The target was a DUF47 family protein from Methanomicrobia: MREEKKEKKVSEIFLKTVNSFYKESATIFKECDEILDNYKKGKDITDDLNAFKLRRPSIFALIDGIFHKEVDLEDKLDRAGIEEEKREKMREFKNRFAGLSDEIDLFVLAELGIGI

The starting binder was a nanobody, numbered sequentially along its chain: QVQLVESGGGLVQPGGSLRLSCAASGFTVSDLHMYWVRQAPGKGPEWLSHMRAGSGDTKYTDSVKGRFTISRDNAKNTLYLQMNSLKPDDTAVYYCVAIDRSYPYTPYWGQGTQVTVSS

Predicted complex (target, then binder):
């Protein structure tokens, strides 16, 4: 009973996050394009990533999952019945922003107090 | 009930080698991103290397690149760090770390194993 309630609550938050990612995808892609461009120019993107996370913490966690929790994400998408068009947008994001994957991983370590 | 137990530390001369082990339980070692982190006396913890969940792709900080090698044995559920060409500056407590990347992020640390590089 308690476990079922927690699972339903987590699924609702996850579904809302996926829907928001899809609905706001044009803005999210534009912001990430700017971050990736700065990174390719050799700029420190730590402040850019922090600002993005502060503005969109749930979407930041979804993006982290796209790169770093691939199997778990696919399982959640399947269980939530997420439509193919939303999954395709996530795949498009992954392919376009692959250059940020390691930087997001290191950003998370730094947030946990581990020097990089 | 995730547990990480490091072993293989010790005293070694400069130029020597050590192999650290990290026995994982409560999860499958290939399911999470796994990290080696060290903490030298009086300093904060420092990331050394990671191995990606699934693919096993690796990355190293510049100071250990070419000297240290991260690997895993899925059958033994164990992560390794082979350390060659050890220097006095490598003296530290070495930790195996796994991060559950479900927000908010939960880091799991082992208890650490001491590596001392001295003449």
């Amino acid at each position: 009973m308690r476990e079922e309630k927690k699972e339903k609550k987590v699924s609702e938050i996850f579904l809302k996050t996926v829907n928001s990612f899809y609905k706001e995808s044009a803005t999210i892609f534009k912001e990430c394009d700017e971050i990736l461009d700065n990174y390719k120019k050799g700029k420190d993107i730590t402040d850019d990533l922090n600002a993005f996370k502060l503005r969109r913490p749930s979407i930041f966690a979804l993006i982290d999952g796209i790169f770093h929790k691939e199997v778990d994400l696919e399982d959640k998408l399947d269980r939530a019945g997420i439509e193919e068009e939303k999954r395709e947008k996530m795949r498009e994001f992954k392919n376009r922003f692959a250059g940020l994957s390691d930087e997001i991983d290191l950003f998370v370590l730094a947030e946990l107090g581990i020097g990089i | 009930q995730v547990q990480l137990v490091e072993s293989g530390g010790g005293l070694v001369q400069p130029g020597g080698s050590l192999r650290l082990s990290c026995a994982a339980s409560g999860f499958t070692v290939s399911d999470l991103h796994m990290y080696w982190v060290r903490q030298a006396p009086g300093k904060g913890p420092e990331w050394l290397s990671h191995m990606r969940a699934g693919s096993g792709d690796t990355k190293y900080t510049d100071s250990v690149k070419g000297r240290f090698t991260i690997s895993r044995d899925n059958a033994k559920n164990t992560l390794y760090l082979q350390m060659n060409s050890l220097k006095p500056d490598d003296t530290a407590v070495y930790y195996c770390v796994a991060i559950d990347r479900s927000y908010p992020y939960t880091p799991y640390w082992g208890q650490g194993t001491q590596v001392t590089v001295s003449s």

All structures here were computer models, and their effects on binding were predicted, not measured.

## Mutant 1: Y35R+R101F

Versus the starting design, Y35R+R101F was predicted to bind far worse. The binder's Y35, in CDR1, had hydrogen-bonded to target D105, while its R101, in CDR3, had formed salt bridges with target D64 and D105. Phenylalanine offered those acids no charge, and the new arginine apparently did not compensate. The mutant could not be placed reliably on the target.

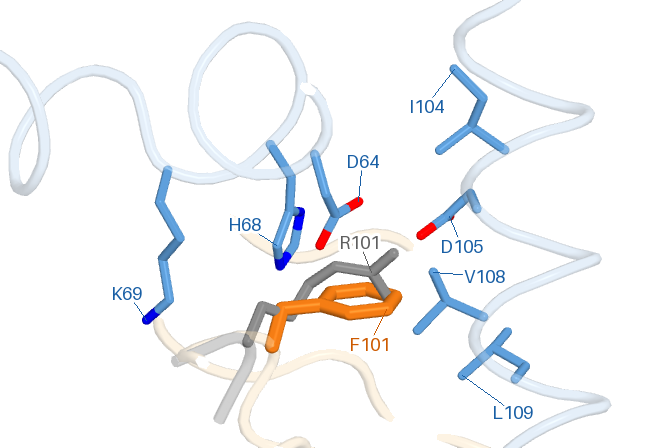
Here is R101F, with the old side chain in gray, the new one in orange, and target residues including D64 and D105 in blue. Throughout, dashed lines are the polar contacts of just the one model drawn; some don't hold up in repeat predictions, and the text doesn't count them.

## Mutant 2: I99T+P107F

Under I99T+P107F, the modelled interface became much weaker. Both original CDR3 residues had rested against target L112, and binder I99 also against target L109. A polar threonine and a bulky phenylalanine may have suited those leucines poorly, but there was no trustworthy structure to check.

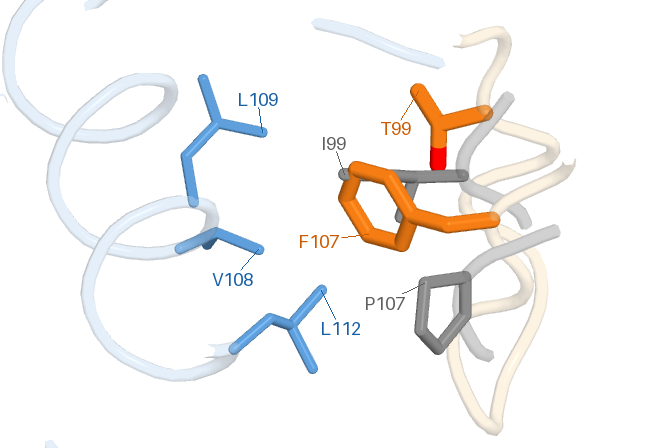
I99T and P107F are shown beside target V108, L109 and L112.

## Mutant 3: Y35R+S102D

Taken as a pair, Y35R+S102D appeared to strongly disfavor predicted binding. The charges looked complementary, since binder Y35 had hydrogen-bonded to target D105, and binder S102, in CDR3, to target K69. Yet no dependable arrangement emerged. Perhaps arginine could not reproduce the fit of the tyrosine ring against target L109.

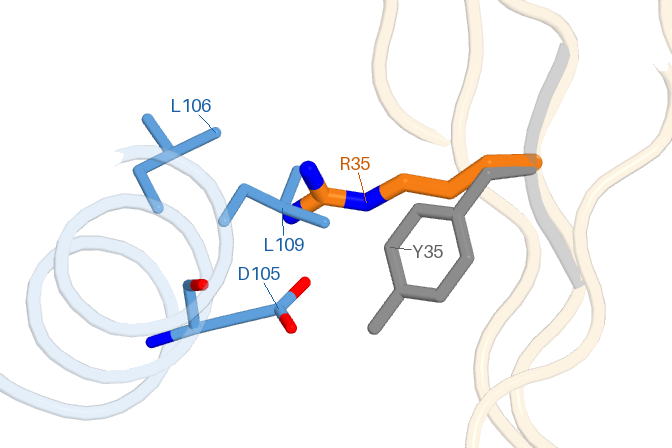
Y35R is laid onto the earlier design's pose, near target D105, L106 and L109.

## Mutant 4: I99F+Y105G

Against the best design so far, still the original, I99F+Y105G was predicted to bind much worse. The binder's Y105, in CDR3, had covered target D64, V108 and L112. Glycine removed that side chain and may have loosened the loop, while phenylalanine may have crowded the target's leucines. The new contacts remained uncertain.

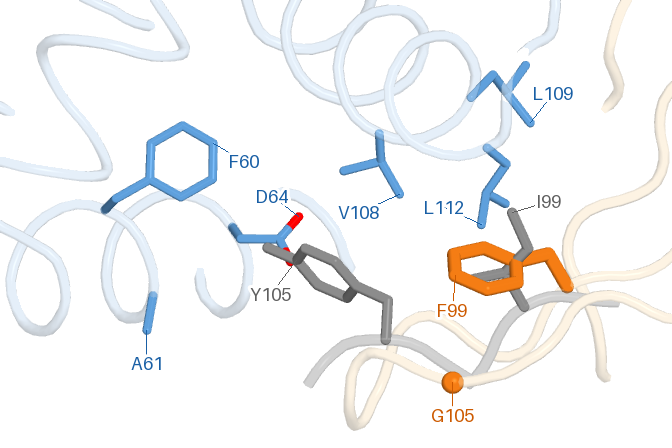
I99F and Y105G appear with target D64, V108, L109 and L112.

## Mutant 5: Y35H+P107K

With Y35H+P107K, the computed interface weakened sharply, and the binder's position was left in doubt. Histidine, shorter than tyrosine, may have failed to reach target D105. Lysine introduced a charge where proline had met the hydrophobic target L112. Either substitution could have been responsible.

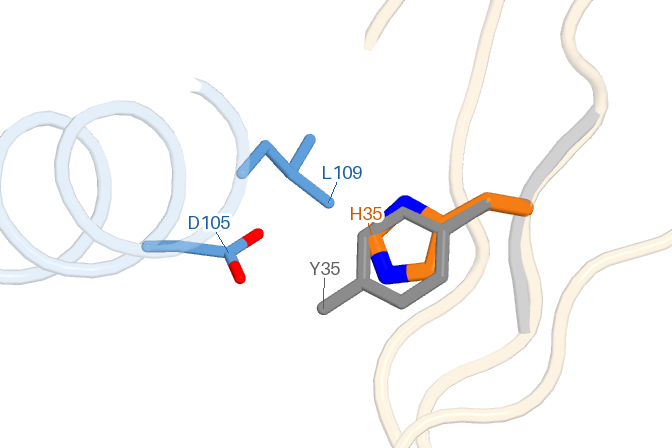
Y35H is overlaid on the earlier design's pose, beside target D105 and L109.

## Mutant 6: Y105R+P107F

Together, Y105R+P107F appeared to weigh heavily against binding in the prediction. Both original binder residues had touched target L112. Trading an aromatic ring for a flexible charge, while adding bulk nearby, plausibly disrupted that packing, though the model was too unsure to show how.

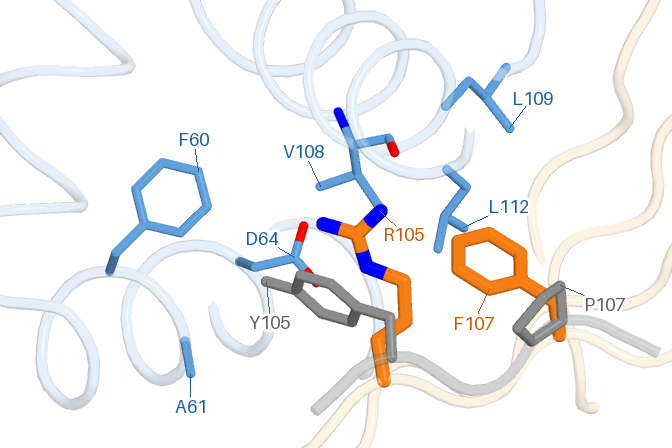
Y105R and P107F are laid onto the earlier design's pose, with target D64, V108 and L112.

## Mutant 7: Y35G+Y103T

Compared with the best design so far, Y35G+Y103T was expected to bind far worse. Glycine removed the side chain that had engaged target D105 and L109, and threonine replaced a CDR3 ring that had leaned on target A61. No convincing complex resulted, and this mutant could not separate the two losses.

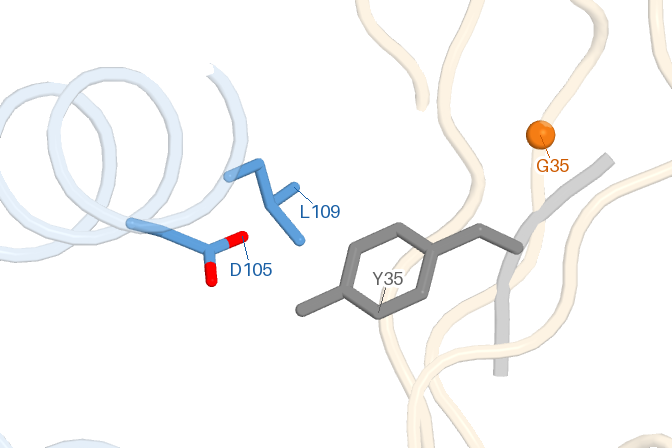
Y35G is shown with target D105 and L109.

## Mutant 8: H33D+R52K

Under H33D+R52K, the predicted interface became far weaker. Binder H33, in CDR1, had lain against target H68. Binder R52, in CDR2, had formed a salt bridge with target D102 and hydrogen bonds with target H68, S101 and the F67 backbone. Lysine kept the charge but probably could not sustain that network, and aspartate added an acid near an acidic surface. Neither could be positioned with confidence.

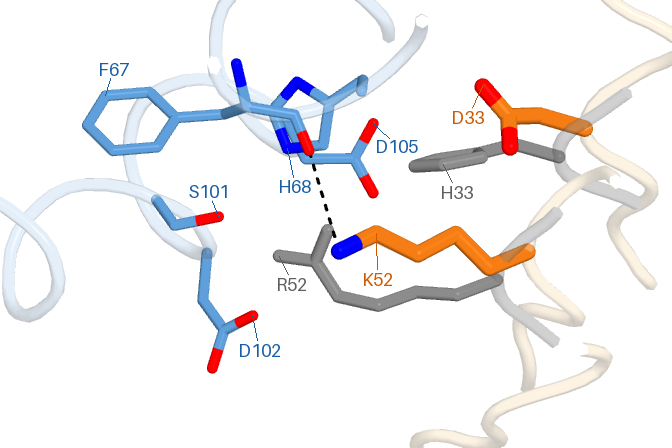
H33D and R52K appear among target F67, H68, S101 and D102.

## Mutant 9: H50N+P107V

Taken together, H50N+P107V appeared to favor predicted binding, and this became the best design so far. Valine kept proline's contact with target L112, perhaps fitting it better as a compact hydrophobic group. In CDR2, binder H50 had hydrogen-bonded to target D105, which asparagine only grazed. Binder K59 also lost its salt bridge to target D102, and binder I99 its packing against target L112. The contacts therefore did not explain the gain, but both substitutions were carried forward.

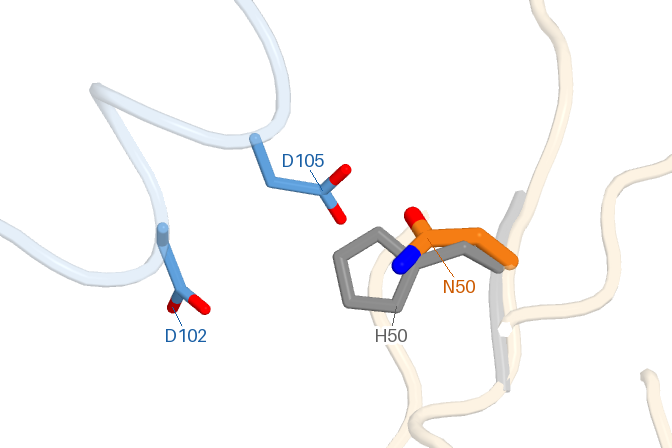
H50N is shown near target D102 and D105.

## Mutant 10: Y35W+Y103L

Versus that updated design, Y35W+Y103L was predicted to bind far worse. Tryptophan kept an aromatic ring at binder position 35, but it was larger and lacked the hydroxyl suited to target D105. Leucine replaced the ring beside target A61. No reliable placement was found, so a need for tyrosine's particular shape at position 35 remained an inference.

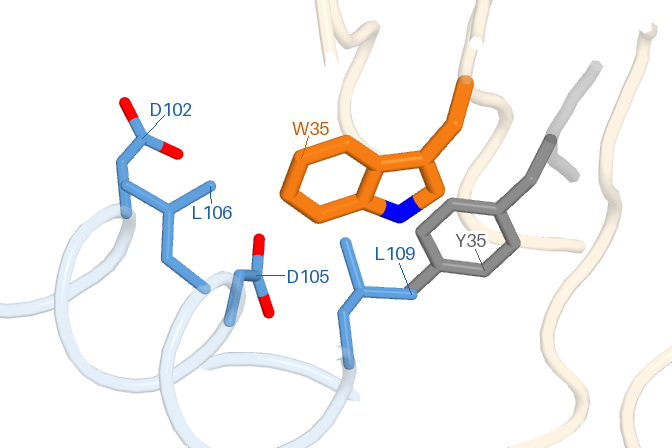
Y35W appears with target D102, D105, L106 and L109.

## Mutant 11: H33L+K59Y

Under H33L+K59Y, the modelled interface became much weaker. Leucine still touched target H68, and the new CDR2 tyrosine kept lysine's packing against target D102 while adding a hydrogen bond. Binder N50 also gained one to target D105. However, binder R52 lost its bond to the target's F67 backbone, and binder Y105 its packing against target D64. Those losses, or the removal of a positive charge near target acids, may have outweighed the new bonds.

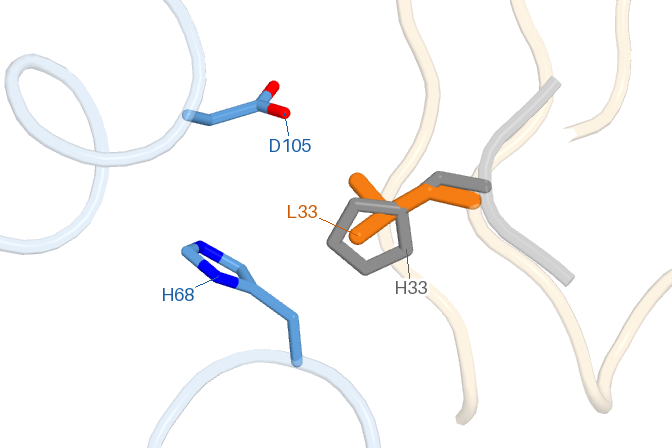
H33L is shown beside target H68 and D105.

## Mutant 12: A53G+R101Y

As a pair, A53G+R101Y appeared to strongly disfavor computed binding. Binder position 53, in CDR2, made no lasting contact before or after. Tyrosine at 101 lay against target D64 and K69, but arginine's salt bridges to target D64 and D105 were gone, a likely cost. Other contacts shifted too: binder K59 regained its salt bridge to target D102, while binder R52 and Y105 lost hydrogen bonds to target F67 and D64, respectively.

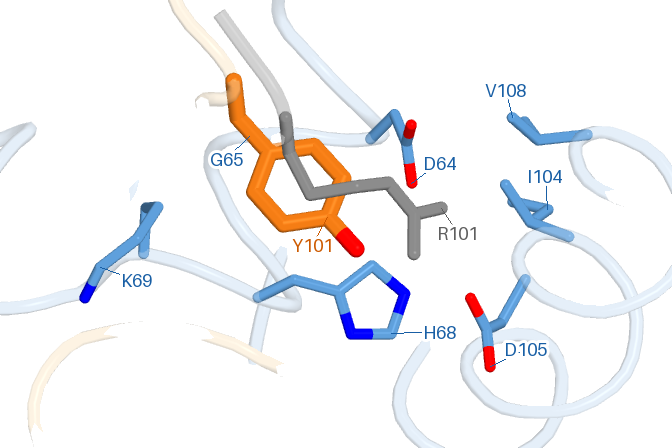
R101Y appears among target D64, H68, K69 and D105.

## Mutant 13: I99V+Y105W

Relative to the best design so far, I99V+Y105W was predicted to bind much worse. In that design, binder I99 only brushed target L109 and L112, whereas binder Y105 hydrogen-bonded to target D64 and lay against target V108. Tryptophan's bulk and missing hydroxyl were thus plausible culprits, but the uncertain model did not rule out the shorter valine.

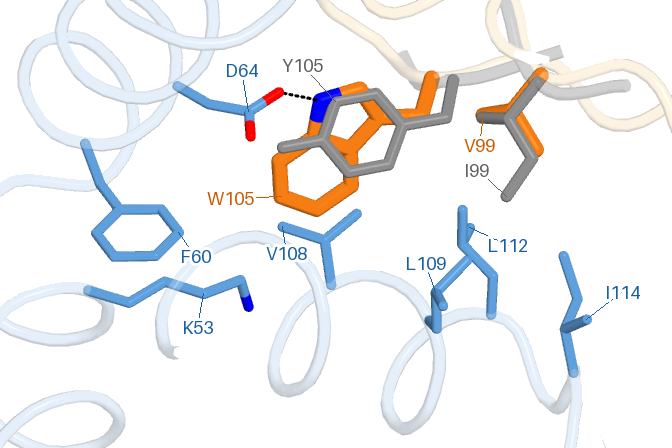
I99V and Y105W are shown with target D64, V108, L109 and L112.

## Mutant 14: R101E+S102Q

With R101E+S102Q, the predicted interface became far weaker, with no well-defined arrangement. Binder S102 had only skimmed target K69 and D72, so it had little contact to lose. Glutamate reversed the charge facing target D64 and D105, making repulsion the likelier explanation.

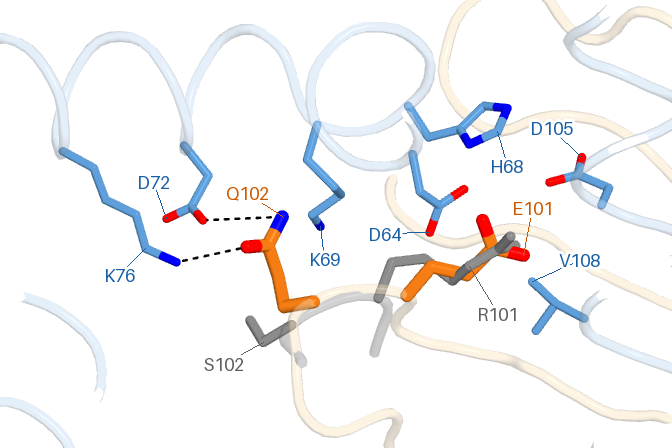
R101E and S102Q appear near target D64, K69, D72 and D105.

## Mutant 15: R101K+Y105W

In combination, R101K+Y105W appeared highly unfavorable to predicted binding. Both substitutions were conservative, but both altered a partner of target D64, and the new contacts could not be established. Lysine may have been unable to span target D64 and D105 as arginine's broad tip had. Since Y105W was also in mutant 13, however, the tryptophan alone might have accounted for both results.

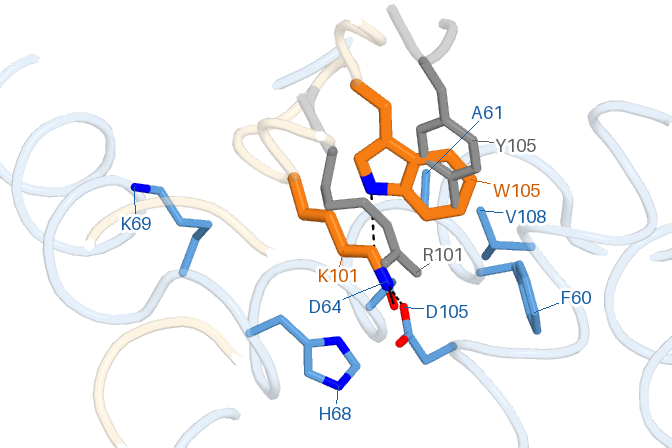
R101K and Y105W are shown with target D64, H68, D105 and V108.

## Mutant 16: R52D+R101S

Versus the best design so far, R52D+R101S was expected to bind far worse. The binder gave up the arginines that had paired with target D102, D64 and D105, and one became an acid itself. Lost charge complementarity probably explained why no credible complex emerged.

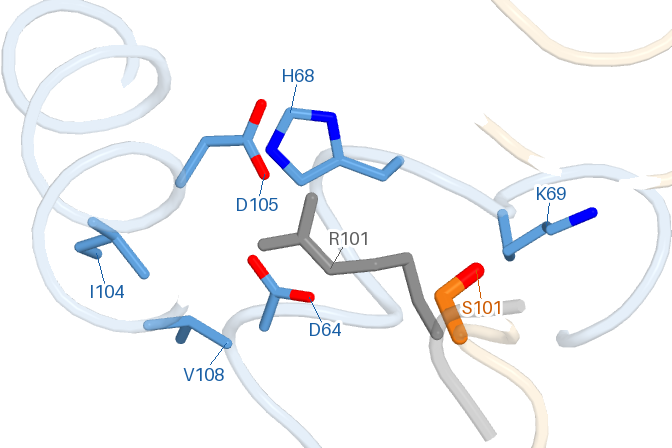
R101S appears beside target D64, H68, K69 and D105.

## Mutant 17: N50T+Y103N

Under N50T+Y103N, the modelled interface became stronger, and both substitutions were kept. Threonine, like asparagine before it, scarcely reached target D105, and binder position 103 lost its contact with target A61. Binder R101 shifted its packing from target V108 to D64, while binder D100 lost a salt bridge to target K69. These changes offered no clear reason for the gain. Still, binder Y103 now looked dispensable, pointing toward its Y35 as the costly loss in mutants 7 and 10.

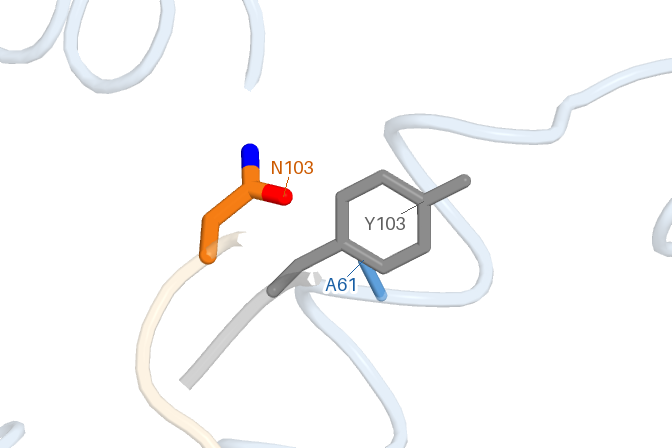
Y103N is shown with target A61.

## What the predictions favored

The best design overall carried H50T+Y103N+P107V and was predicted to bind far better than the start, with moderate confidence in its modelled interface.

Its sequence was: QVQLVESGGGLVQPGGSLRLSCAASGFTVSDLHMYWVRQAPGKGPEWLSTMRAGSGDTKYTDSVKGRFTISRDNAKNTLYLQMNSLKPDDTAVYYCVAIDRSNPYTVYWGQGTQVTVSS

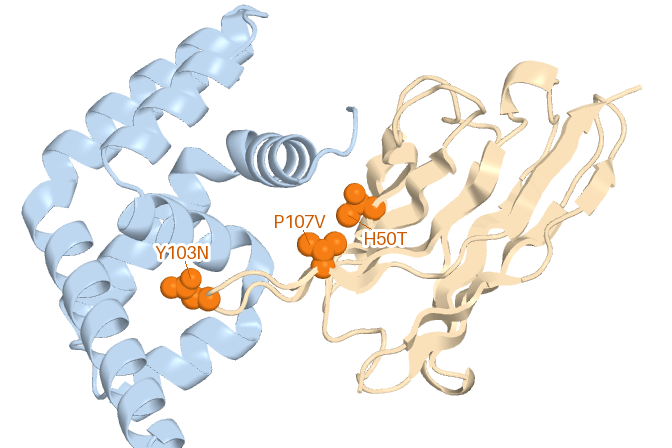
The whole final complex shows the target in pale blue, the binder in pale orange, and the H50T, Y103N and P107V side chains as orange spheres.

So what did this target want? The predictions favored positive charges and hydrogen-bond donors facing its acidic helical surface. Binder R101 paired with target D64 and D105, and binder R52 and K59 with target D102. Tyrosines served where acids met hydrophobic residues: binder Y35 at target D105 and L109, and binder Y105 at target D64 and V108. Binder H33 rested on target H68.

Toward the target's C-terminus, the favored side chains were hydrophobic. Binder I99 and V107 met target L112. In the binder's framework, which was never varied, W47 lay against target L106 and L109, V37 and W109 met target I114, and P45 and W47 made backbone hydrogen bonds with target G115.

Because substitutions always came in pairs, advice on single positions remained inference. Within that limit, the predictions favored small polar residues at binder positions 50 and 103 and a compact hydrophobic one at 107. They argued against bulk or charge at 107, and against replacing the binder's Y35, R52, R101 or Y105, even with close chemical relatives.